User: The target is an Ig-like domain-containing protein from Streptomyces: MLTAARTGTKGAAAAVLAAGLLLSPGFTSSARAADSAPCTPDRNYPGTFLCRIWGSNVNLRSAPDPHAPVSATSPAGGVLRVQCQVRGGRATYGDYWHTWWVKTPAVGMAKSAYMSEIFLVGGGNDEPDSGLPNC

The starting binder is a nanobody: QVQLQESGGGLVQAGGSLRLSCAASGSNFSIRIMGWYRQAPGKQRELLASIFGNGFTEYADSVKDRFTISRDNAKNTVYLQINSLKPEDTAVYYCNSRDPKYTGSDYDYWGQGTQVTVSS

The predicted pose of the binder on its target:
Amino acid sequence: MLTAARTGTKGAAAAVLAAGLLLSPGFTSSARAADSAPCTPDRNYPGTFLCRIWGSNVNLRSAPDPHAPVSATSPAGGVLRVQCQVRGGRATYGDYWHTWWVKTPAVGMAKSAYMSEIFLVGGGNDEPDSGLPNC
Amino acid sequence: QVQLQESGGGLVQAGGSLRLSCAASGSNFSIRIMGWYRQAPGKQRELLASIFGNGFTEYADSVKDRFTISRDNAKNTVYLQINSLKPEDTAVYYCNSRDPKYTGSDYDYWGQGTQVTVSS
Repeated sequence: MLTAARTGTKGAAAAVLAAGLLLSPGFTSSARAADSAPCTPDRNYPGTFLCRIWGSNVNLRSAPDPHAPVSATSPAGGVLRVQCQVRGGRATYGDYWHTWWVKTPAVGMAKSAYMSEIFLVGGGNDEPDSGLPNC
Repeated sequence: QVQLQESGGGLVQAGGSLRLSCAASGSNFSIRIMGWYRQAPGKQRELLASIFGNGFTEYADSVKDRFTISRDNAKNTVYLQINSLKPEDTAVYYCNSRDPKYTGSDYDYWGQGTQVTVSS
């Protein structure tokens, strides 16, 4: 189980600009927008979305609750296909916490599972992903 | 709270290679998004590569066939292998550490840089 603490701010303080002597051409602007990296529609599988995740072997659970049984783990490669998001039990990990969960689509004989939104890149604590519909 | 120290720069002949290292102090290295940037005299600083704690990597198009980013979470160190060096690669190379969830001065950190000079 993960424990998170509140971090005081979401988004850049003026000090990002002090470190922002890094305004190079290329990827610099994209990297600074990490807290606004919503899940995006998957053109190959309509009705689903691709979410960038930052953890390894992250638990996928049978219900959107940190006490629900683990039914799978996140795939390698740092991307998870999801269907929607739902509010559920409060999960914690270090200083991070969330009550929102993403739901994976059922595929063949594999049932839907749920991952805490703690592990979505960006978004801070307890804000739902702006790119996902509610379940 | 996070301090970063680059090393491994120096003078190298065109066509040569260098391996840059960035040692990180502070907690939670394994979850940080680490990156390498460079800045040549008179030019803006540019992102070259980034690597997530889970190993996922991204590269600038200009370098993706010559540069390789990697990390060793046990040593709190990120590396940039730079191959087939050209005089145009001459720059100060900087290491960067970012939080996967938050941005701002309390979450983003920079090293002091290491000079790479490529002679013809």

How does it sit?

Model: All structures and binding effects here are computed, not measured. Numbering is sequential along each chain, not an antibody scheme.

In CDR1, I31 rests against target W54 and Y96. In CDR2, F52, F56 and E58 gather around target R52, while N54 hydrogen-bonds to the backbone of target I53 and G55. CDR3 residues 99 to 102 meet target W54, Y96 and the stretch from E117 to N125. The framework touches target L22.

User: How do Y59F and P100Y together affect binding?

Model: Negatively, with a large predicted loss. Binder Y59 has no stable contact, but P100 lies against target W54 and shares a backbone hydrogen bond with G122. The variant cannot be placed reliably, perhaps because tyrosine crowds that spot. The starting design remains the template for the next round.

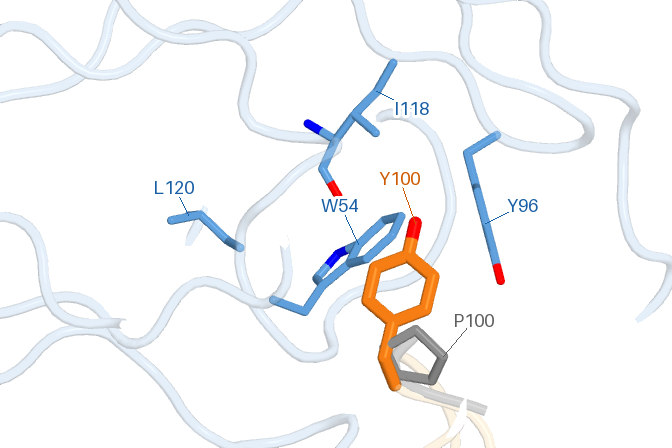
P100Y overlaid on the earlier pose, with the old side chain gray, the new one orange and target W54, Y96, I118 and L120 blue. Each close-up shows one of several predicted models, with close polar atoms joined by dashes; some don't hold up in repeat predictions, and the text doesn't count them.

User: Does the binder attach better after K101H?

Model: Yes, it is predicted to attach better, and this becomes the template. Lysine hydrogen-bonds to the target backbone at E117, L120 and G122. In a shifted pose, histidine bonds instead to target I118 and G123 through N125, still touching Y96. Binder F52 also gains target W54, so the benefit may extend beyond the mutated site.

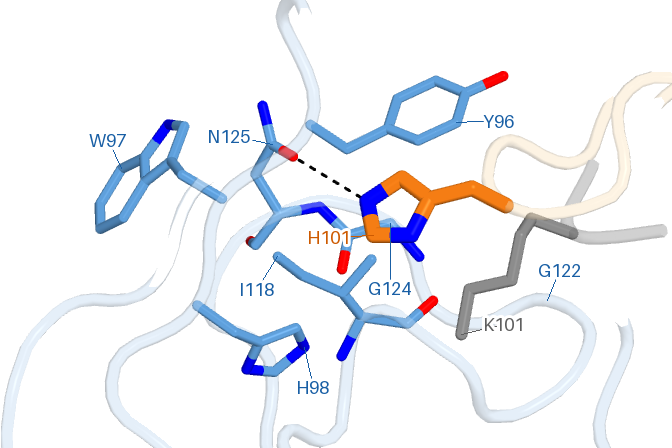
K101H among target Y96, I118, G124 and N125.

User: Do E58D, H101K and Y102F weaken or strengthen binding?

Model: They strengthen predicted binding, and all three carry forward. The shorter D58 loses the salt bridge to target R52, while K101 recovers its backbone bonds. F102 gives up tyrosine's hydrogen bonds but lies against target D95, Y96, G124 and N125, suggesting that the ring is enough there. No single mutation can take the credit.

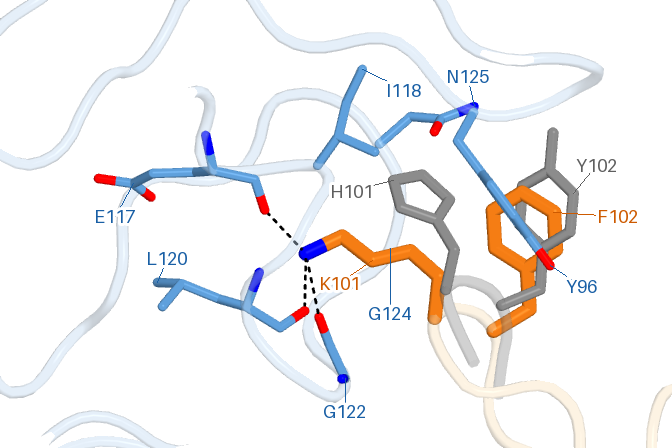
H101K and Y102F beside target Y96, E117, G122 and N125.

User: Should I worry about G104N?

Model: No, predicted binding is about the same, and the template stays. G104 has no lasting contact, and asparagine only grazes target R32. The pose shifts, parting binder F52 from target W54 and binder F102 from target D95 at little apparent cost.

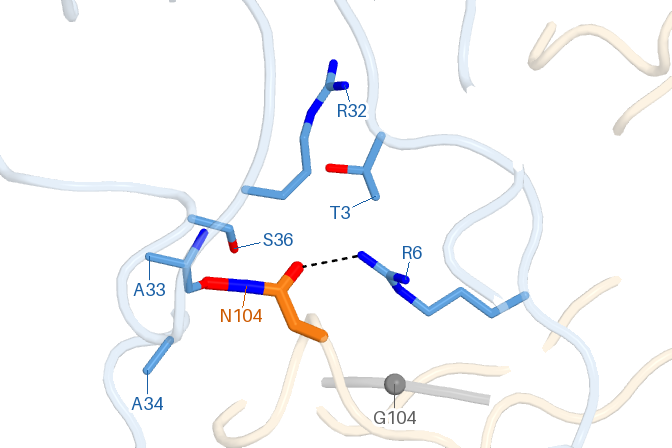
G104N near target R6 and R32, with the old binder overlaid on the new pose.

User: Where does the N54T, F56H and P100L variant land relative to the template?

Model: Far below it in the predictions, with no dependable pose. In the template, N54 and P100 both touch target W54 and bond to the target backbone, while F56 leans on target R52. Disturbing any of these could be responsible.

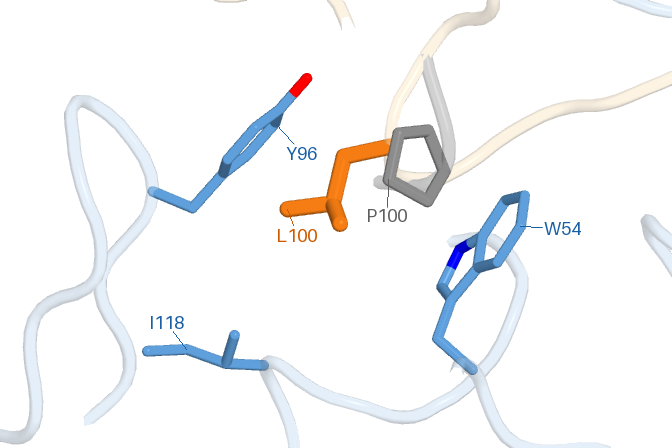
P100L beside target W54, Y96 and I118.

User: What is the effect of F52Q with F56L?

Model: Strongly negative, as modelled. L56 still meets target R52, but Q52 only brushes the R52, W54 and V121 patch that phenylalanine covers. A flexible polar side chain probably replaces that ring poorly. The shifted pose also brings binder D58 near target D35, a like charge.

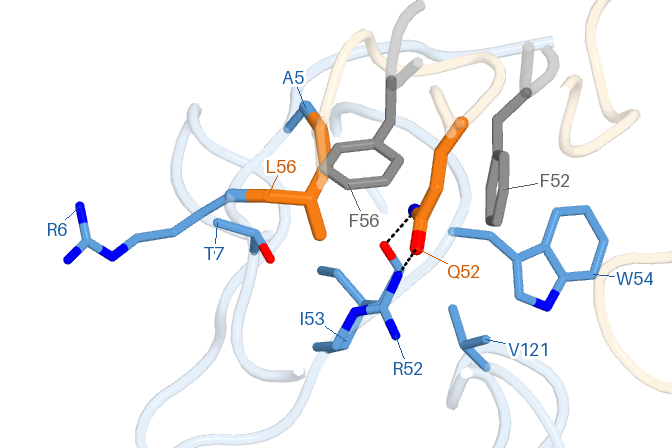
F52Q and F56L with target R52, W54 and V121.

User: Does P100T alone make the binder attach better?

Model: No, it is expected to attach far less well, and no reliable pose emerges. This round isolates the proline, whose ring may both fit against target W54 and hold the backbone ready to bond with target G122.

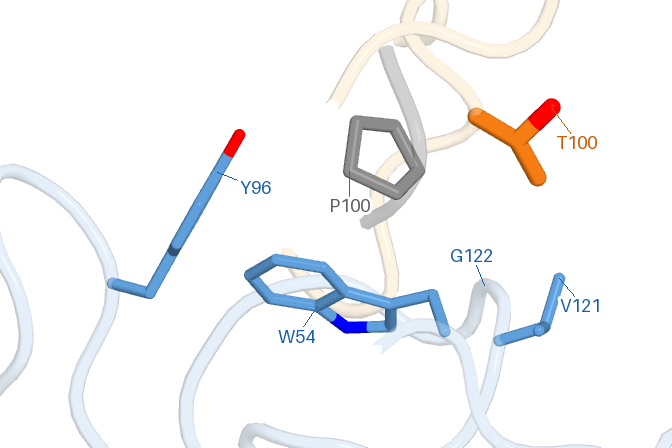
P100T overlaid on the earlier pose, near target W54, Y96 and G122.

User: Do F52Y and D99P strengthen or weaken binding?

Model: They weaken it in the model. Y52 keeps target R52 and V121 but loses W54, and proline cannot supply aspartate's hydrogen bond to target Y96. Neighbouring CDR3 contacts rearrange too, with K101 losing some of its hold on target G122 and G124.

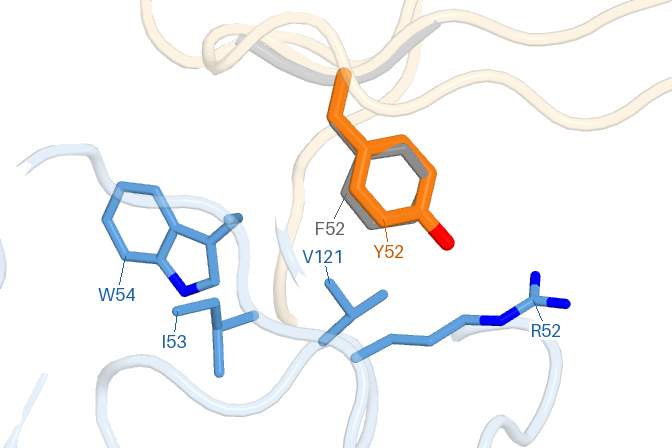
F52Y near target R52, W54 and V121, with the old binder overlaid on the new pose.

User: Is I31V cause for concern?

Model: Yes, binding is predicted to worsen. Isoleucine spans target W54 and Y96, whereas valine, one carbon smaller, reaches only W54. Binder F102 also loses target D95. The extra hydrophobic reach seems useful.

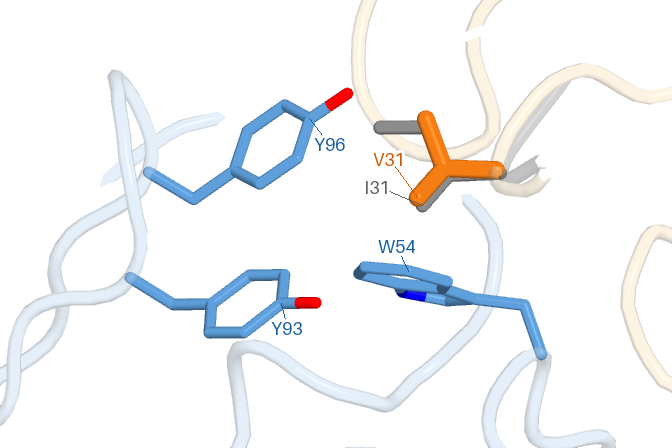
I31V beside target W54 and Y96, in the new pose.

User: Where does R98Y land against the template?

Model: Far below it, by prediction, and without a trustworthy pose. R98 only skims target R32, so its contacts don't explain the loss. A bulky ring at the base of CDR3 might disturb the loop.

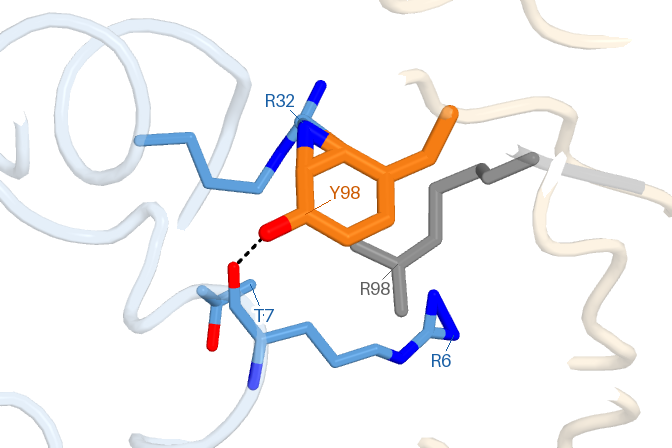
R98Y near target R6, T7 and R32.

User: In brief, what effect do N54Y and P100D have?

Model: A strongly negative one on computed binding. The binder adopts a different pose, with Y54 against target L60, S74 and L80, and D100 hardly touching anything. The original backbone bonds and packing on target W54 are gone at both positions. Either mutation could drive this.

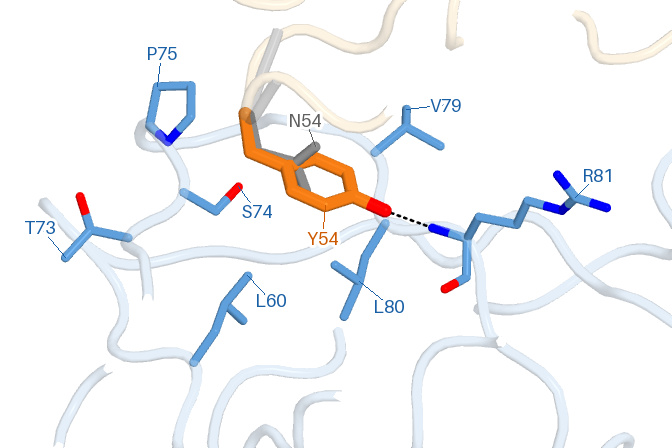
N54Y with target L60, S74, L80 and R81, in the new pose.

User: Is attachment better after R98Q, K101I and F102Q?

Model: No, it is predicted to be much worse, and the placement is uncertain. Isoleucine lacks lysine's amino group for bonding to the target backbone, and Q102 lacks the ring that meets target Y96. Both are plausible causes, though R98Q may contribute.

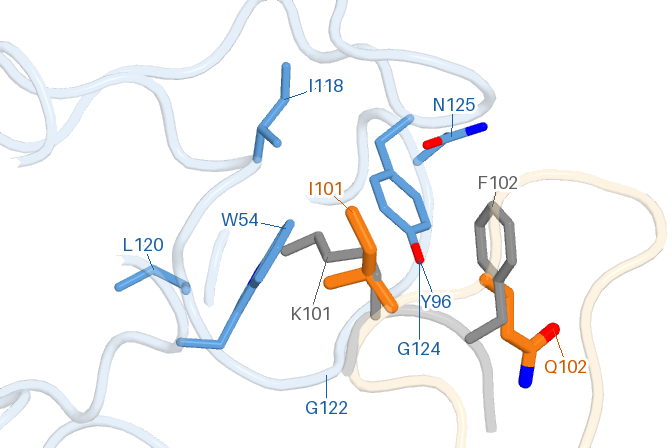
K101I and F102Q overlaid on the earlier pose, near target Y96, I118, G122 and N125.

User: Does D108S weaken or strengthen binding?

Model: Neither; predicted binding holds steady, and the template is kept. Neither side chain has a consistent target partner, which may explain the tolerance, although binder F56 slips off target R52.

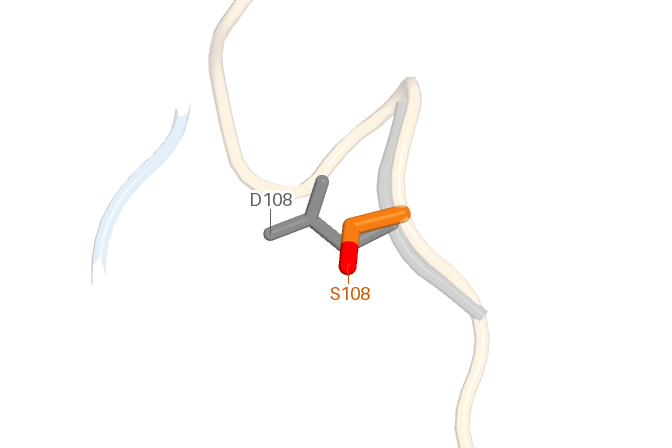
D108S in the new pose, with no target residue close enough to draw.

User: Should I worry about I31T with D99N?

Model: Yes, expected binding falls sharply, and no pose is convincing. Both original residues touch target Y96. Threonine makes position 31 smaller and more polar, and asparagine removes the charge at 99. Either might loosen that patch.

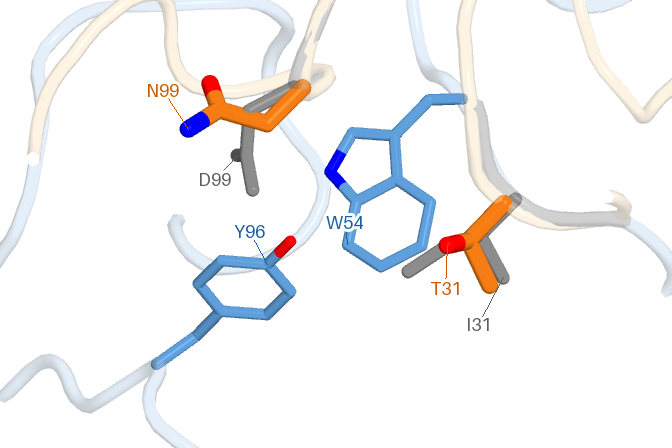
I31T and D99N overlaid on the earlier pose, beside target W54 and Y96.

User: Where does F52Y land by itself?

Model: On par in the predictions, so the template stands. Y52 keeps target V121 but loses R52 and W54. Meanwhile, binder R98 gains a salt bridge to target D35, and K101 reaches target W54. This points to D99P, alone or in combination, as the problem in the earlier pair.

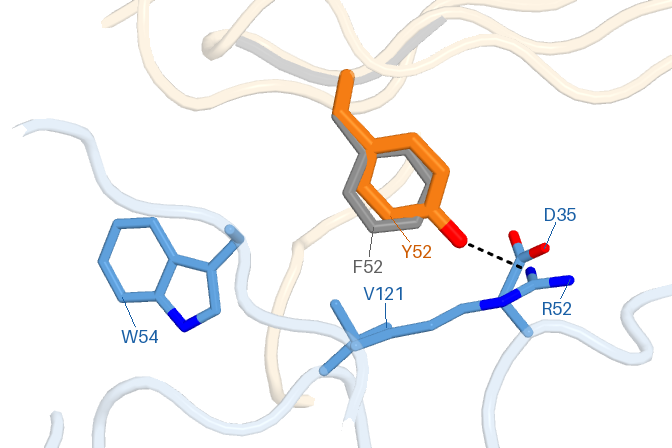
F52Y near target D35, R52, W54 and V121, in the new pose.

User: What is the effect of F56G with R98K?

Model: Positive, by prediction, making this the new template. G56 hardly meets target R52, but the backbone of binder T57 now hydrogen-bonds to that arginine, and N54 settles against target G55 and S56. Removing the ring may let CDR2 approach more closely. K98, like the arginine it replaces, makes only a glancing contact, but the two mutations' contributions can't be separated.

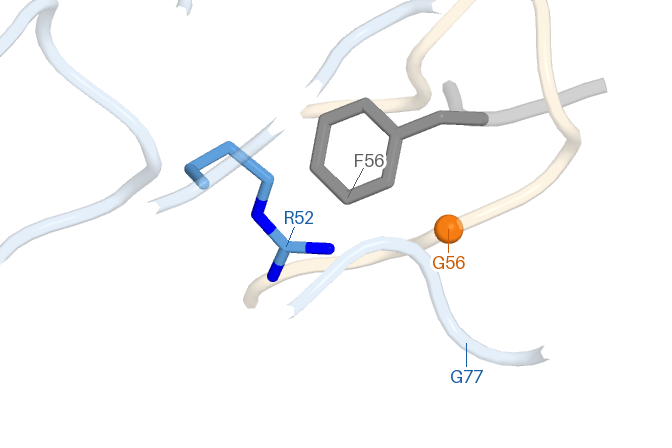
F56G beside target R52 and G77.

User: Does it attach better with D99T, K101Q and D108E?

Model: No, modelled attachment is far poorer. In a different pose, T99 meets target V107 instead of Y96, and Q101 trades lysine's network for a backbone bond to target R81. Position 108 remains out of contact, so the other two mutations are likelier causes.

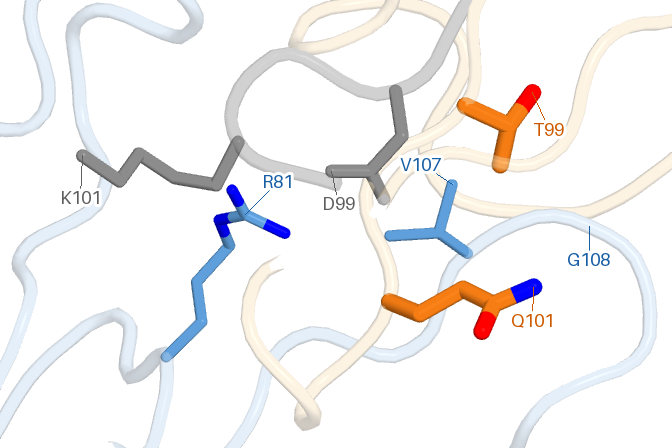
K101Q and D99T near target R81, V107 and G108, in the new pose.

User: Does D58E strengthen or weaken binding?

Model: Neither; the prediction is level, so D58 stays. In this template, aspartate already forms a salt bridge with target R52. The longer glutamate keeps it and adds some packing, without evident benefit.

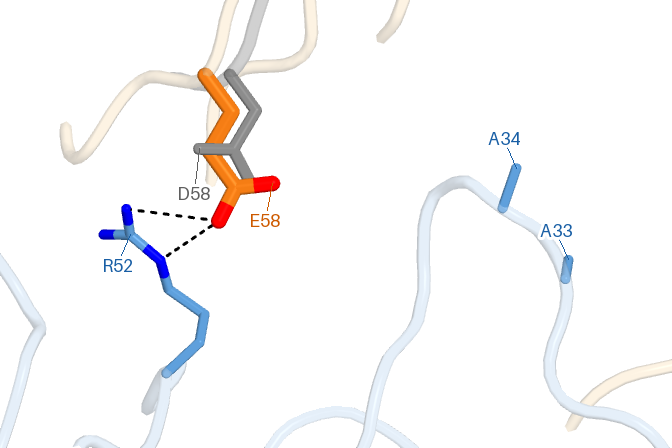
D58E beside target A33, A34 and R52.

User: Which design is best overall?

Model: The one carrying F56G, E58D, R98K and Y102F, which has a confidently modelled interface and is predicted to bind far better than the start: QVQLQESGGGLVQAGGSLRLSCAASGSNFSIRIMGWYRQAPGKQRELLASIFGNGGTDYADSVKDRFTISRDNAKNTVYLQINSLKPEDTAVYYCNSKDPKFTGSDYDYWGQGTQVTVSS

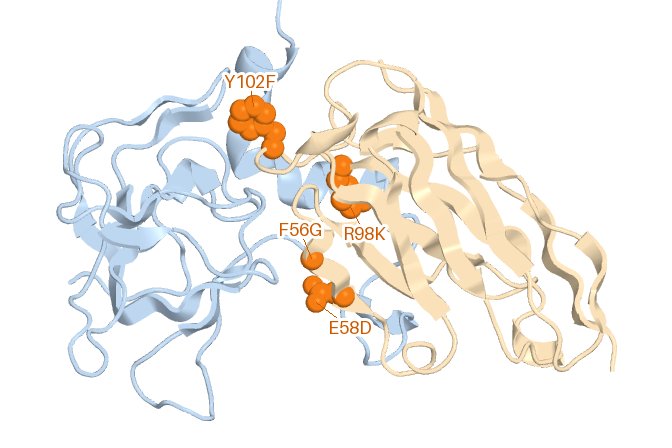
The final complex, with the target pale blue, the binder pale orange and side chains that differ from the start as orange spheres.

User: What does this target want from a binder?

Model: The predictions favor covering target W54 and Y96 while hydrogen-bonding to the backbone between target E117 and N125. On the binder, that means isoleucine at 31, aspartate at 99, proline at 100, lysine or histidine at 101, and an aromatic ring at 102.

Around target R52, they favor phenylalanine or tyrosine at binder position 52 and keeping N54 for its bonds to the target backbone. Either acidic residue serves at 58, and glycine at 56 does well alongside lysine at 98.

The mutations at 104 and 108 make little predicted difference. The clearest things to avoid are replacing P100, shortening I31 and putting tyrosine at 98. Losing D99 or the ring at 52 also looks unfavorable, though that evidence comes from combined mutations.